Mutating a nanobody against an aryl-sulfate sulfotransferase

A glutamate on a helix, with arginines on either side and a hydrophobic patch nearby, was the most distinctive residue of the site. The target was an aryl-sulfate sulfotransferase from Alphaproteobacteria, possibly a single domain of it, and the binder was a 119-residue nanobody. All structures and effects came from predicting and comparing interfaces, and none was measured.

Target sequence: METAALAPVLDRRPIKRSVTIAGHATSISLEPMFWQGLQALAQEQGRSLASLVAAIDRIRGDNGLPSAIRQVLYARASERSEKRFSALSPIEPGSPPDH

Starting nanobody: QVQLVESGGGLVQAGGSLRLSCAASGIGGIYLGAGWYRQAPGKERELVAGINSGGDSTYYADSVKGRFTISRDNAKNTVYLQMNSLKPEDTAVYYCAARFIVRDLRTYWGQGTQVTVSS

Numbering ran sequentially along each chain, with no antibody scheme. At the start, binder R99 in CDR3 formed a salt bridge with that glutamate, target E79. Binder I30, L32 and I101 covered the patch formed by target A55, I56, I59, V72 and A75. In CDR2, binder D56 and S57 engaged target R80, while framework Y37 and L47 lay against target F85. Each round mutated the best design so far, the parent sequence, and only improvements were carried forward.

Round 1. Following R to W at position 99, predicted affinity decreased relative to the parent sequence. The arginine had paired with target E79, rested against target F85 and hydrogen bonded to the backbone of target R84. The tryptophan variant could not be placed reliably, so lost charge and added bulk were only possible causes.

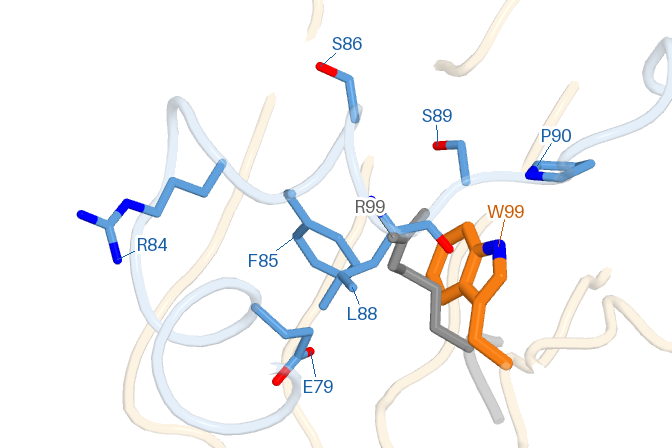
R to W at position 99 near target E79, R84 and F85, with the old side chain gray, the new one orange and target residues blue. These views use one predicted model apiece and draw its polar contacts as dashes; some don't hold up in repeat predictions, and the text doesn't count them.

Round 2. S to I at position 57, with F to W at position 100, was expected to raise affinity. Binder residue 57 traded a hydrogen bond to the backbone of target R80 for packing against that arginine, whose long stem can suit a nonpolar neighbor. Neither aromatic residue at position 100 made lasting contact with the target. Both mutations entered the parent sequence, their separate contributions unknown.

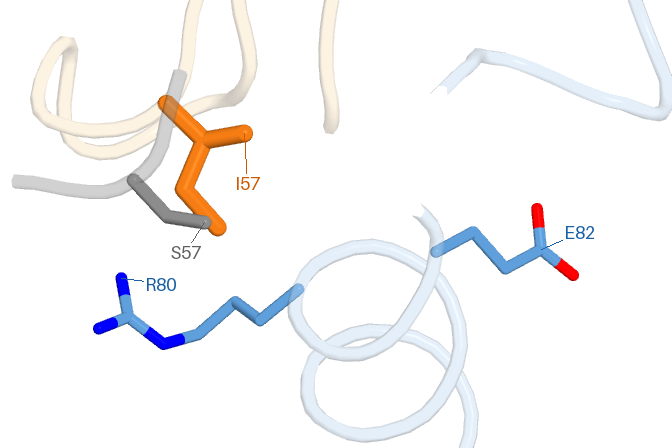
S to I at position 57, with target R80 and E82.

Round 3. Scored Y to S at position 31, in CDR1. Predicted verdict: neutral, so tyrosine stayed. The hydrogen bond to target Q45 used the binder's backbone and survived. Target E79 lost its salt bridge with binder R99 and its packing with binder L32, but gained contacts with binder G33, N52 and S53, which may have compensated.

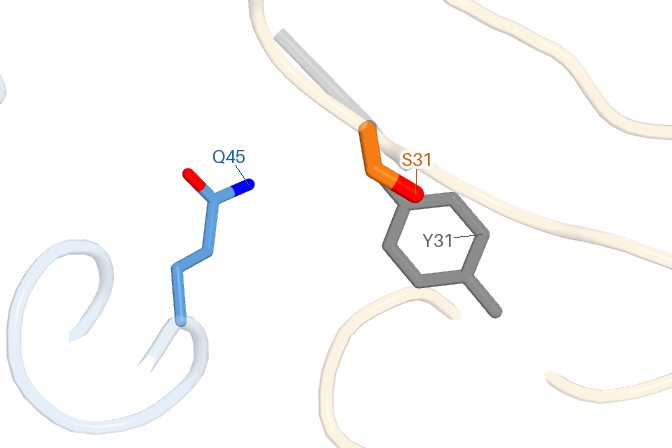
Y to S at position 31, with target Q45.

Round 4. I to R at position 51 likely made the nanobody a tighter binder, by prediction, and joined the parent sequence. The isoleucine had only grazed target F85, and the arginine found no consistent partner. Nearby, binder S53 gained a hydrogen bond to target Q45, suggesting an indirect effect on how CDR2 sat.

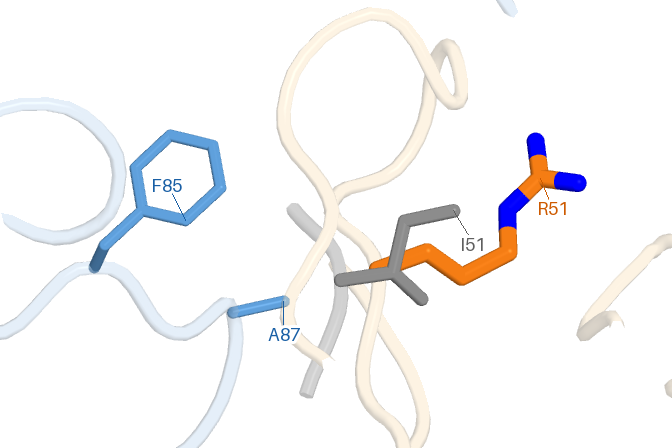
I to R at position 51, with target F85 and A87.

Round 5. Checked Y to G at position 31 in silico; it looked like a large downgrade. The backbone bond to target Q45 remained, but the nanobody shifted. Binder G33 and S53 gained hydrogen bonds to target E79, while binder R99 lost its salt bridge, S53 its bond to target Q45, and Y37 a bond to the backbone of target S89. Since serine had been tolerated, glycine's flexibility was a likelier cause than the missing ring.

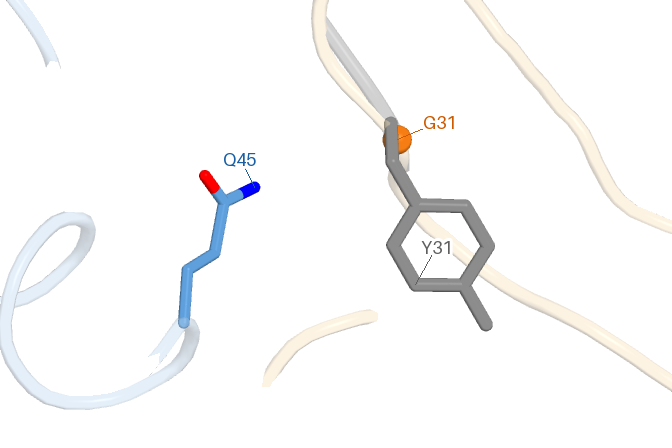
Y to G at position 31, with target Q45.

Round 6. G to L at position 29 left the nanobody a much weaker predicted binder. This CDR1 glycine had just brushed target I59, and with leucine no dependable binding arrangement emerged. The loop may have lacked room for a side chain.

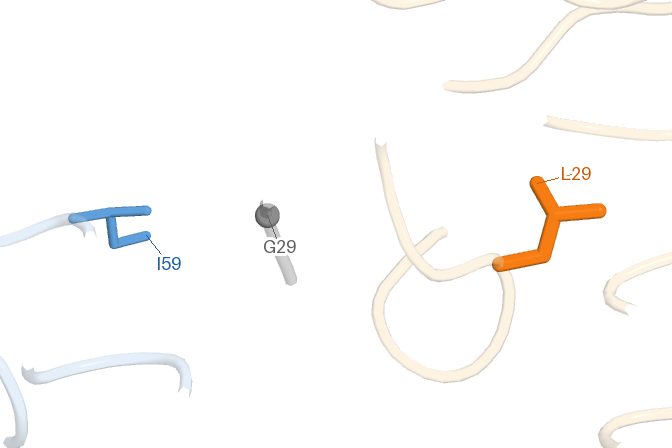
G to L at position 29 near target I59, with the variant laid onto the earlier design's pose.

Round 7. Following R to Y at position 99, computed affinity fell sharply. In the parent sequence, the arginine paired with target E79 and leaned on target L88. Tyrosine lay against target E79 and R84, and binder L47 gained contact with target S86, but neutral packing apparently could not replace a positive charge here.

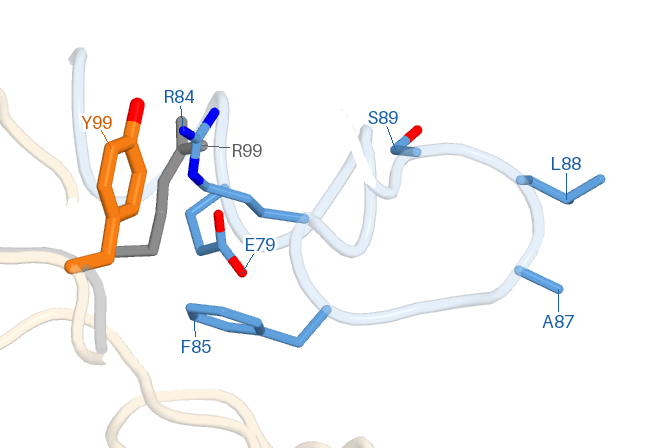
R to Y at position 99, with target E79, R84, F85 and L88.

Round 8. I to V at position 30 was expected to lower affinity. The shorter CDR1 side chain met target L52 and V72 instead of A55 and I56, and binder Y37 lost its bond to the backbone of target S89. Both side chains are hydrophobic, so the difference probably lay in how well they filled the patch.

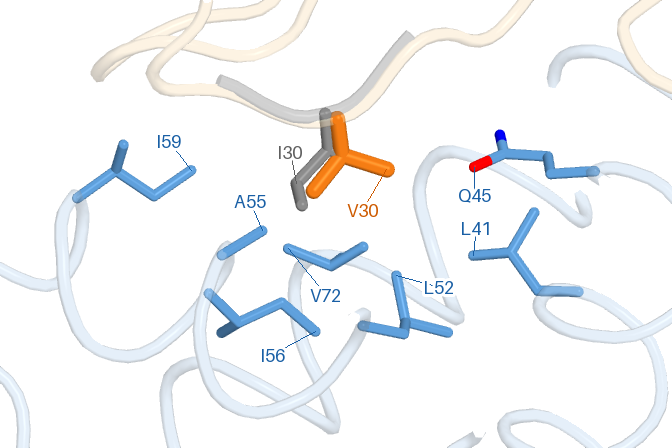
I to V at position 30, with target L52, A55, I56 and V72.

Round 9. Scored G to F at position 29. Predicted verdict: a large loss. The ring made only glancing contact with target R47, in place of glycine's with target I59. Binder Y37 and S53 lost their hydrogen bonds to target S89 and Q45, respectively, so the disturbance seemed to spread beyond CDR1.

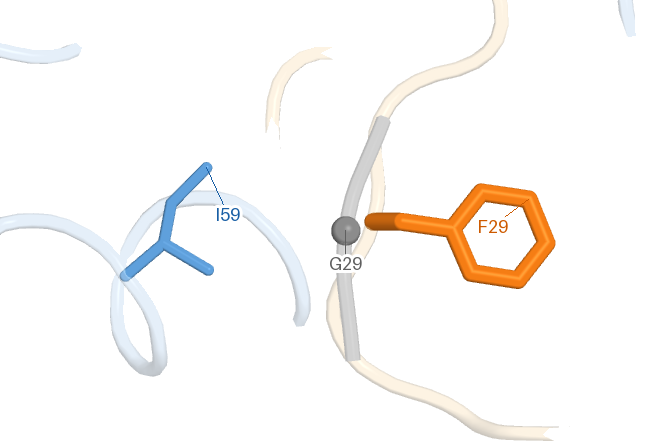
G to F at position 29, with target I59.

Round 10. R to K at position 99 likely gave a tighter binder, as modelled, and the variant became the parent sequence. Lysine kept the salt bridge to target E79 and packed against that glutamate instead of target L88. Its slimmer charged end may have fitted better, enough to outweigh the loss of binder Y37's bond to target S89.

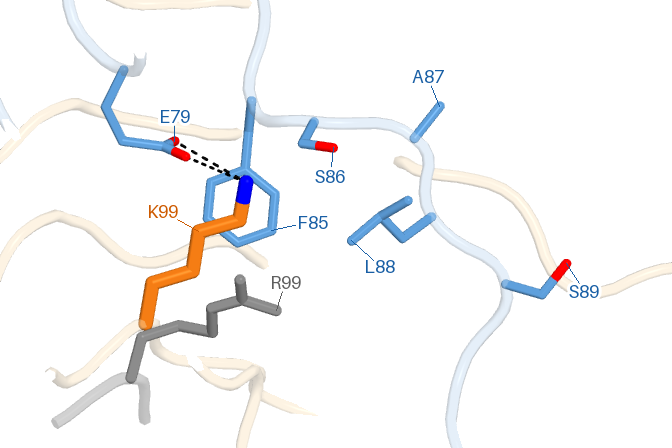
R to K at position 99, with target E79, F85 and L88.

Round 11. Checked G to D at position 50 with R to F at position 106 in silico; the pair looked like a downgrade. In CDR2, aspartate pressed against target F85, which glycine had scarcely reached. In CDR3, phenylalanine met target P97, where arginine had held no lasting contact. A carboxylate against a nonpolar ring could have been costly, but neither mutation was tested alone.

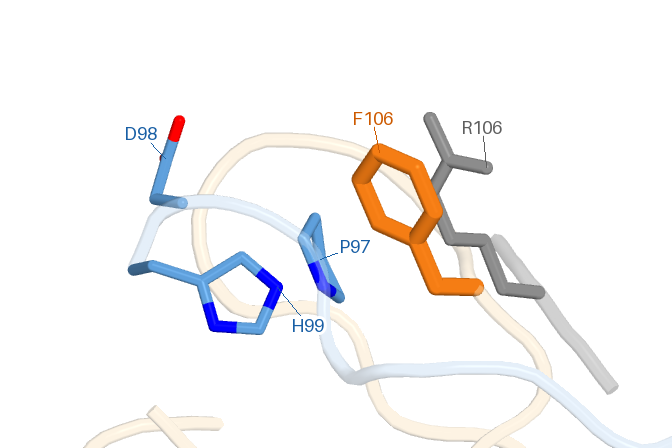
R to F at position 106, with target P97, D98 and H99.

Round 12. R to H at position 106 left the nanobody about as good a predicted binder as before, and arginine stayed. Neither residue engaged the target consistently, which fitted a position contributing little to the interface.

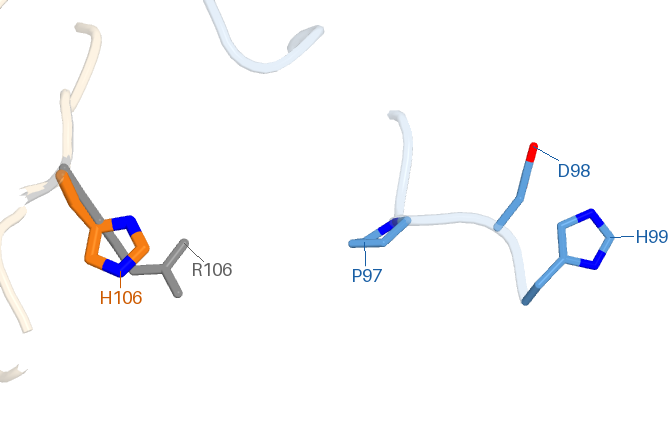
R to H at position 106, with target P97, D98 and H99.

Round 13. Following G to S at position 29 and L to V at position 32, modelled affinity dropped steeply. Serine only skimmed target R47, valine sat against target E79 where leucine had covered target A75 and R76, and binder S53 lost its bond to target Q45. Earlier results made position 29 a suspect, though the altered packing at 32 could also have contributed.

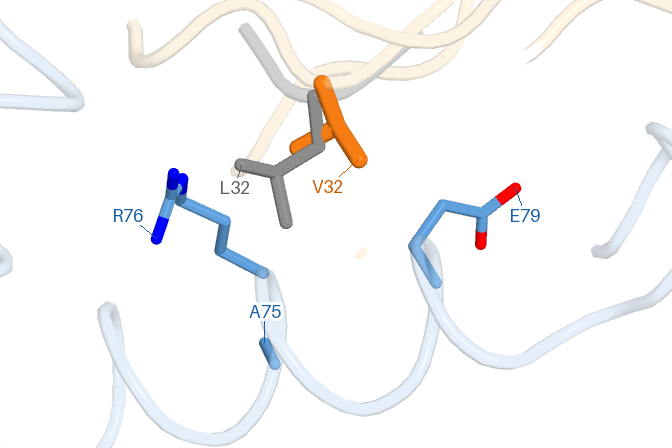
L to V at position 32, with target A75, R76 and E79.

Round 14. K to E at position 99 was expected to lower affinity greatly. The salt bridge with target E79 gave way to two negative charges close together, and the nanobody moved. The new glutamate paired with target R84, which apparently did not offset the repulsion.

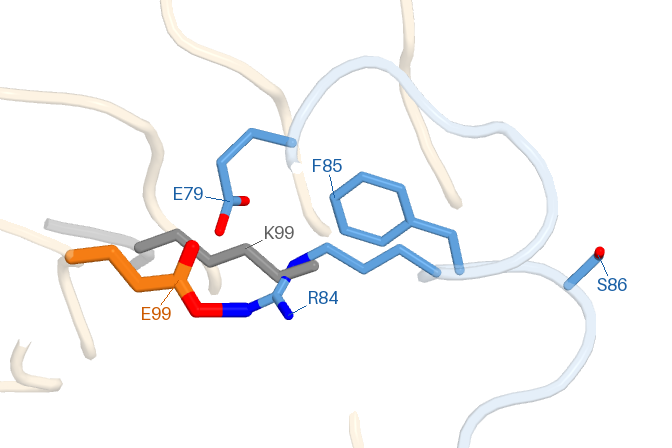
K to E at position 99, with target E79 and R84.

Round 15. Scored Y to L at position 59, in CDR2. Predicted verdict: loss. Tyrosine had lightly touched target R84 and F85, whereas leucine settled against F85 and binder W109 gained contact with target P96. These added contacts did not explain the decline.

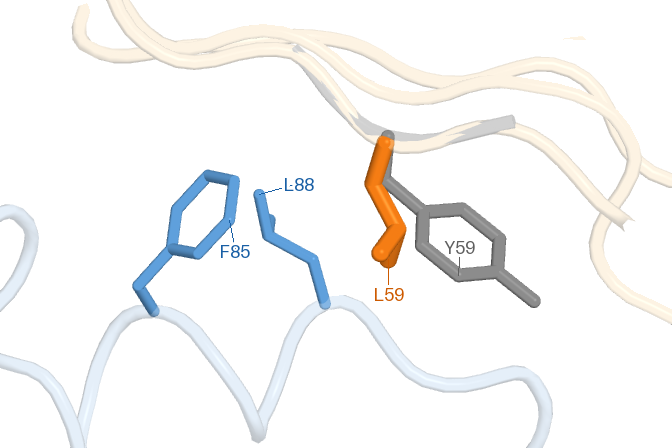
Y to L at position 59 near target F85 and L88, with the old binder laid onto the new pose.

Round 16. Y to L at position 31 with N to H at position 52 likely made a looser binder, by prediction. Leucine preserved the backbone bond to target Q45. Asparagine had hardly reached target R80, while histidine lay against target E79 and R80 and hydrogen bonded to the E79 backbone. However, the nanobody shifted and binder S53 lost its bond to target Q45. The cost could not be assigned to either mutation.

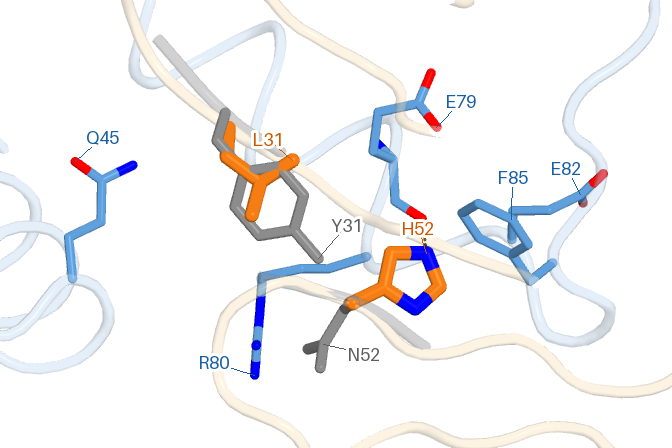
N to H at position 52 and Y to L at position 31, with target Q45, E79 and R80.

Round 17. Checked G to D at position 29 with R to S at position 106 in silico; they looked like a severe downgrade. Aspartate merely grazed target R47, binder S53 again lost its bond to target Q45, and position 106 remained without a steady partner. Every variant lacking binder G29 had fared badly, suggesting that CDR1 needed glycine's small size or backbone freedom.

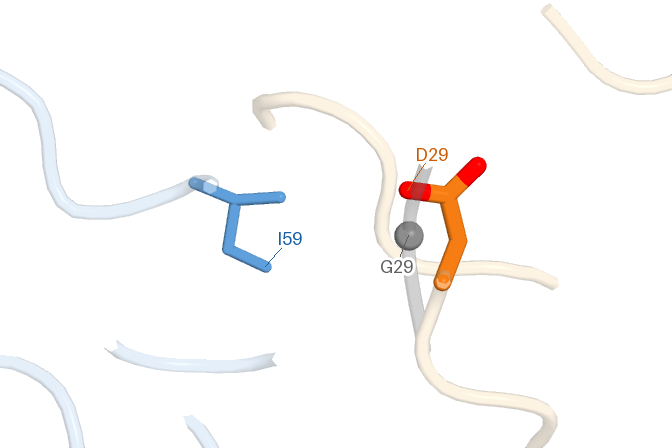
G to D at position 29, with target I59.

Round 18. D to Q at position 56 left the nanobody a weaker predicted binder. Aspartate had formed a salt bridge with target R80 while sitting near the like charge of target E44. Glutamine replaced that repulsion with a hydrogen bond to E44 but gave up the salt bridge, which seemed to be worth more.

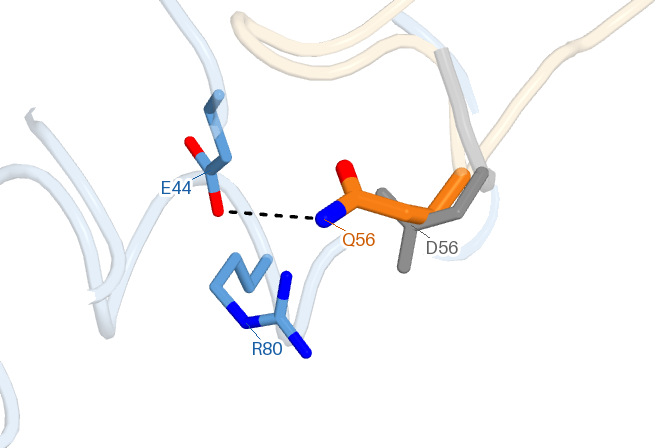
D to Q at position 56, with target E44 and R80.

Round 19. Following I to K at position 30, predicted affinity decreased greatly. Isoleucine had nestled against target A55 and I56, and the lysine variant could not be positioned with confidence. Placing a charge in that hydrophobic patch was a plausible cause.

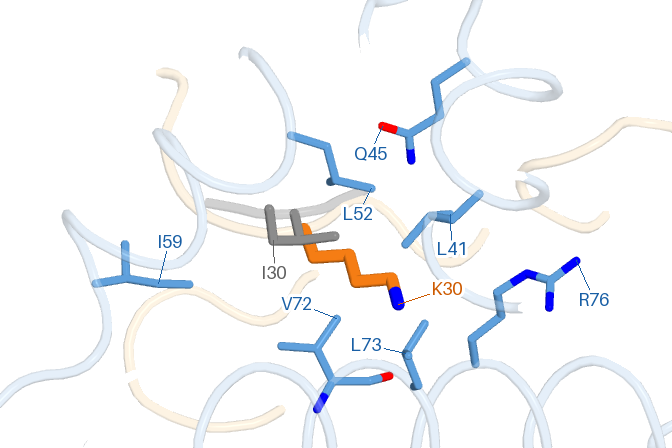
I to K at position 30 near target L52, I59 and V72, with the variant laid onto the earlier design's pose.

The best design was the one from round 10, predicted to bind far better than the starting nanobody, with moderate confidence in its modelled interface. It carried I to R at position 51, S to I at position 57, R to K at position 99 and F to W at position 100.

Final nanobody: QVQLVESGGGLVQAGGSLRLSCAASGIGGIYLGAGWYRQAPGKERELVAGRNSGGDITYYADSVKGRFTISRDNAKNTVYLQMNSLKPEDTAVYYCAAKWIVRDLRTYWGQGTQVTVSS

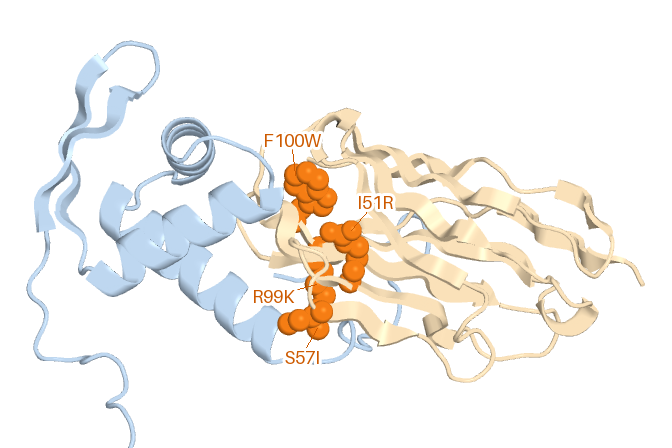
The final complex, with the target pale blue, the binder pale orange and side chains that differ from the start as orange spheres.

The predictions favored a positive side chain at binder position 99 facing target E79, lysine over arginine, and an isoleucine at position 30 against target A55 and I56. Binder L32 and I101 extended that nonpolar contact, though neither was tested alone. Around target R80, they favored an acidic binder D56, accompanied by I57, whose benefit was not separated from that of W100. Binder R51 seemed to help indirectly, perhaps through the bond from binder S53 to target Q45. Binder position 31 tolerated serine, and 106 histidine. The predictions argued against replacing glycine at 29, introducing it at 31, shortening or charging residue 30, putting leucine at 59, or placing an aromatic or acidic residue at 99.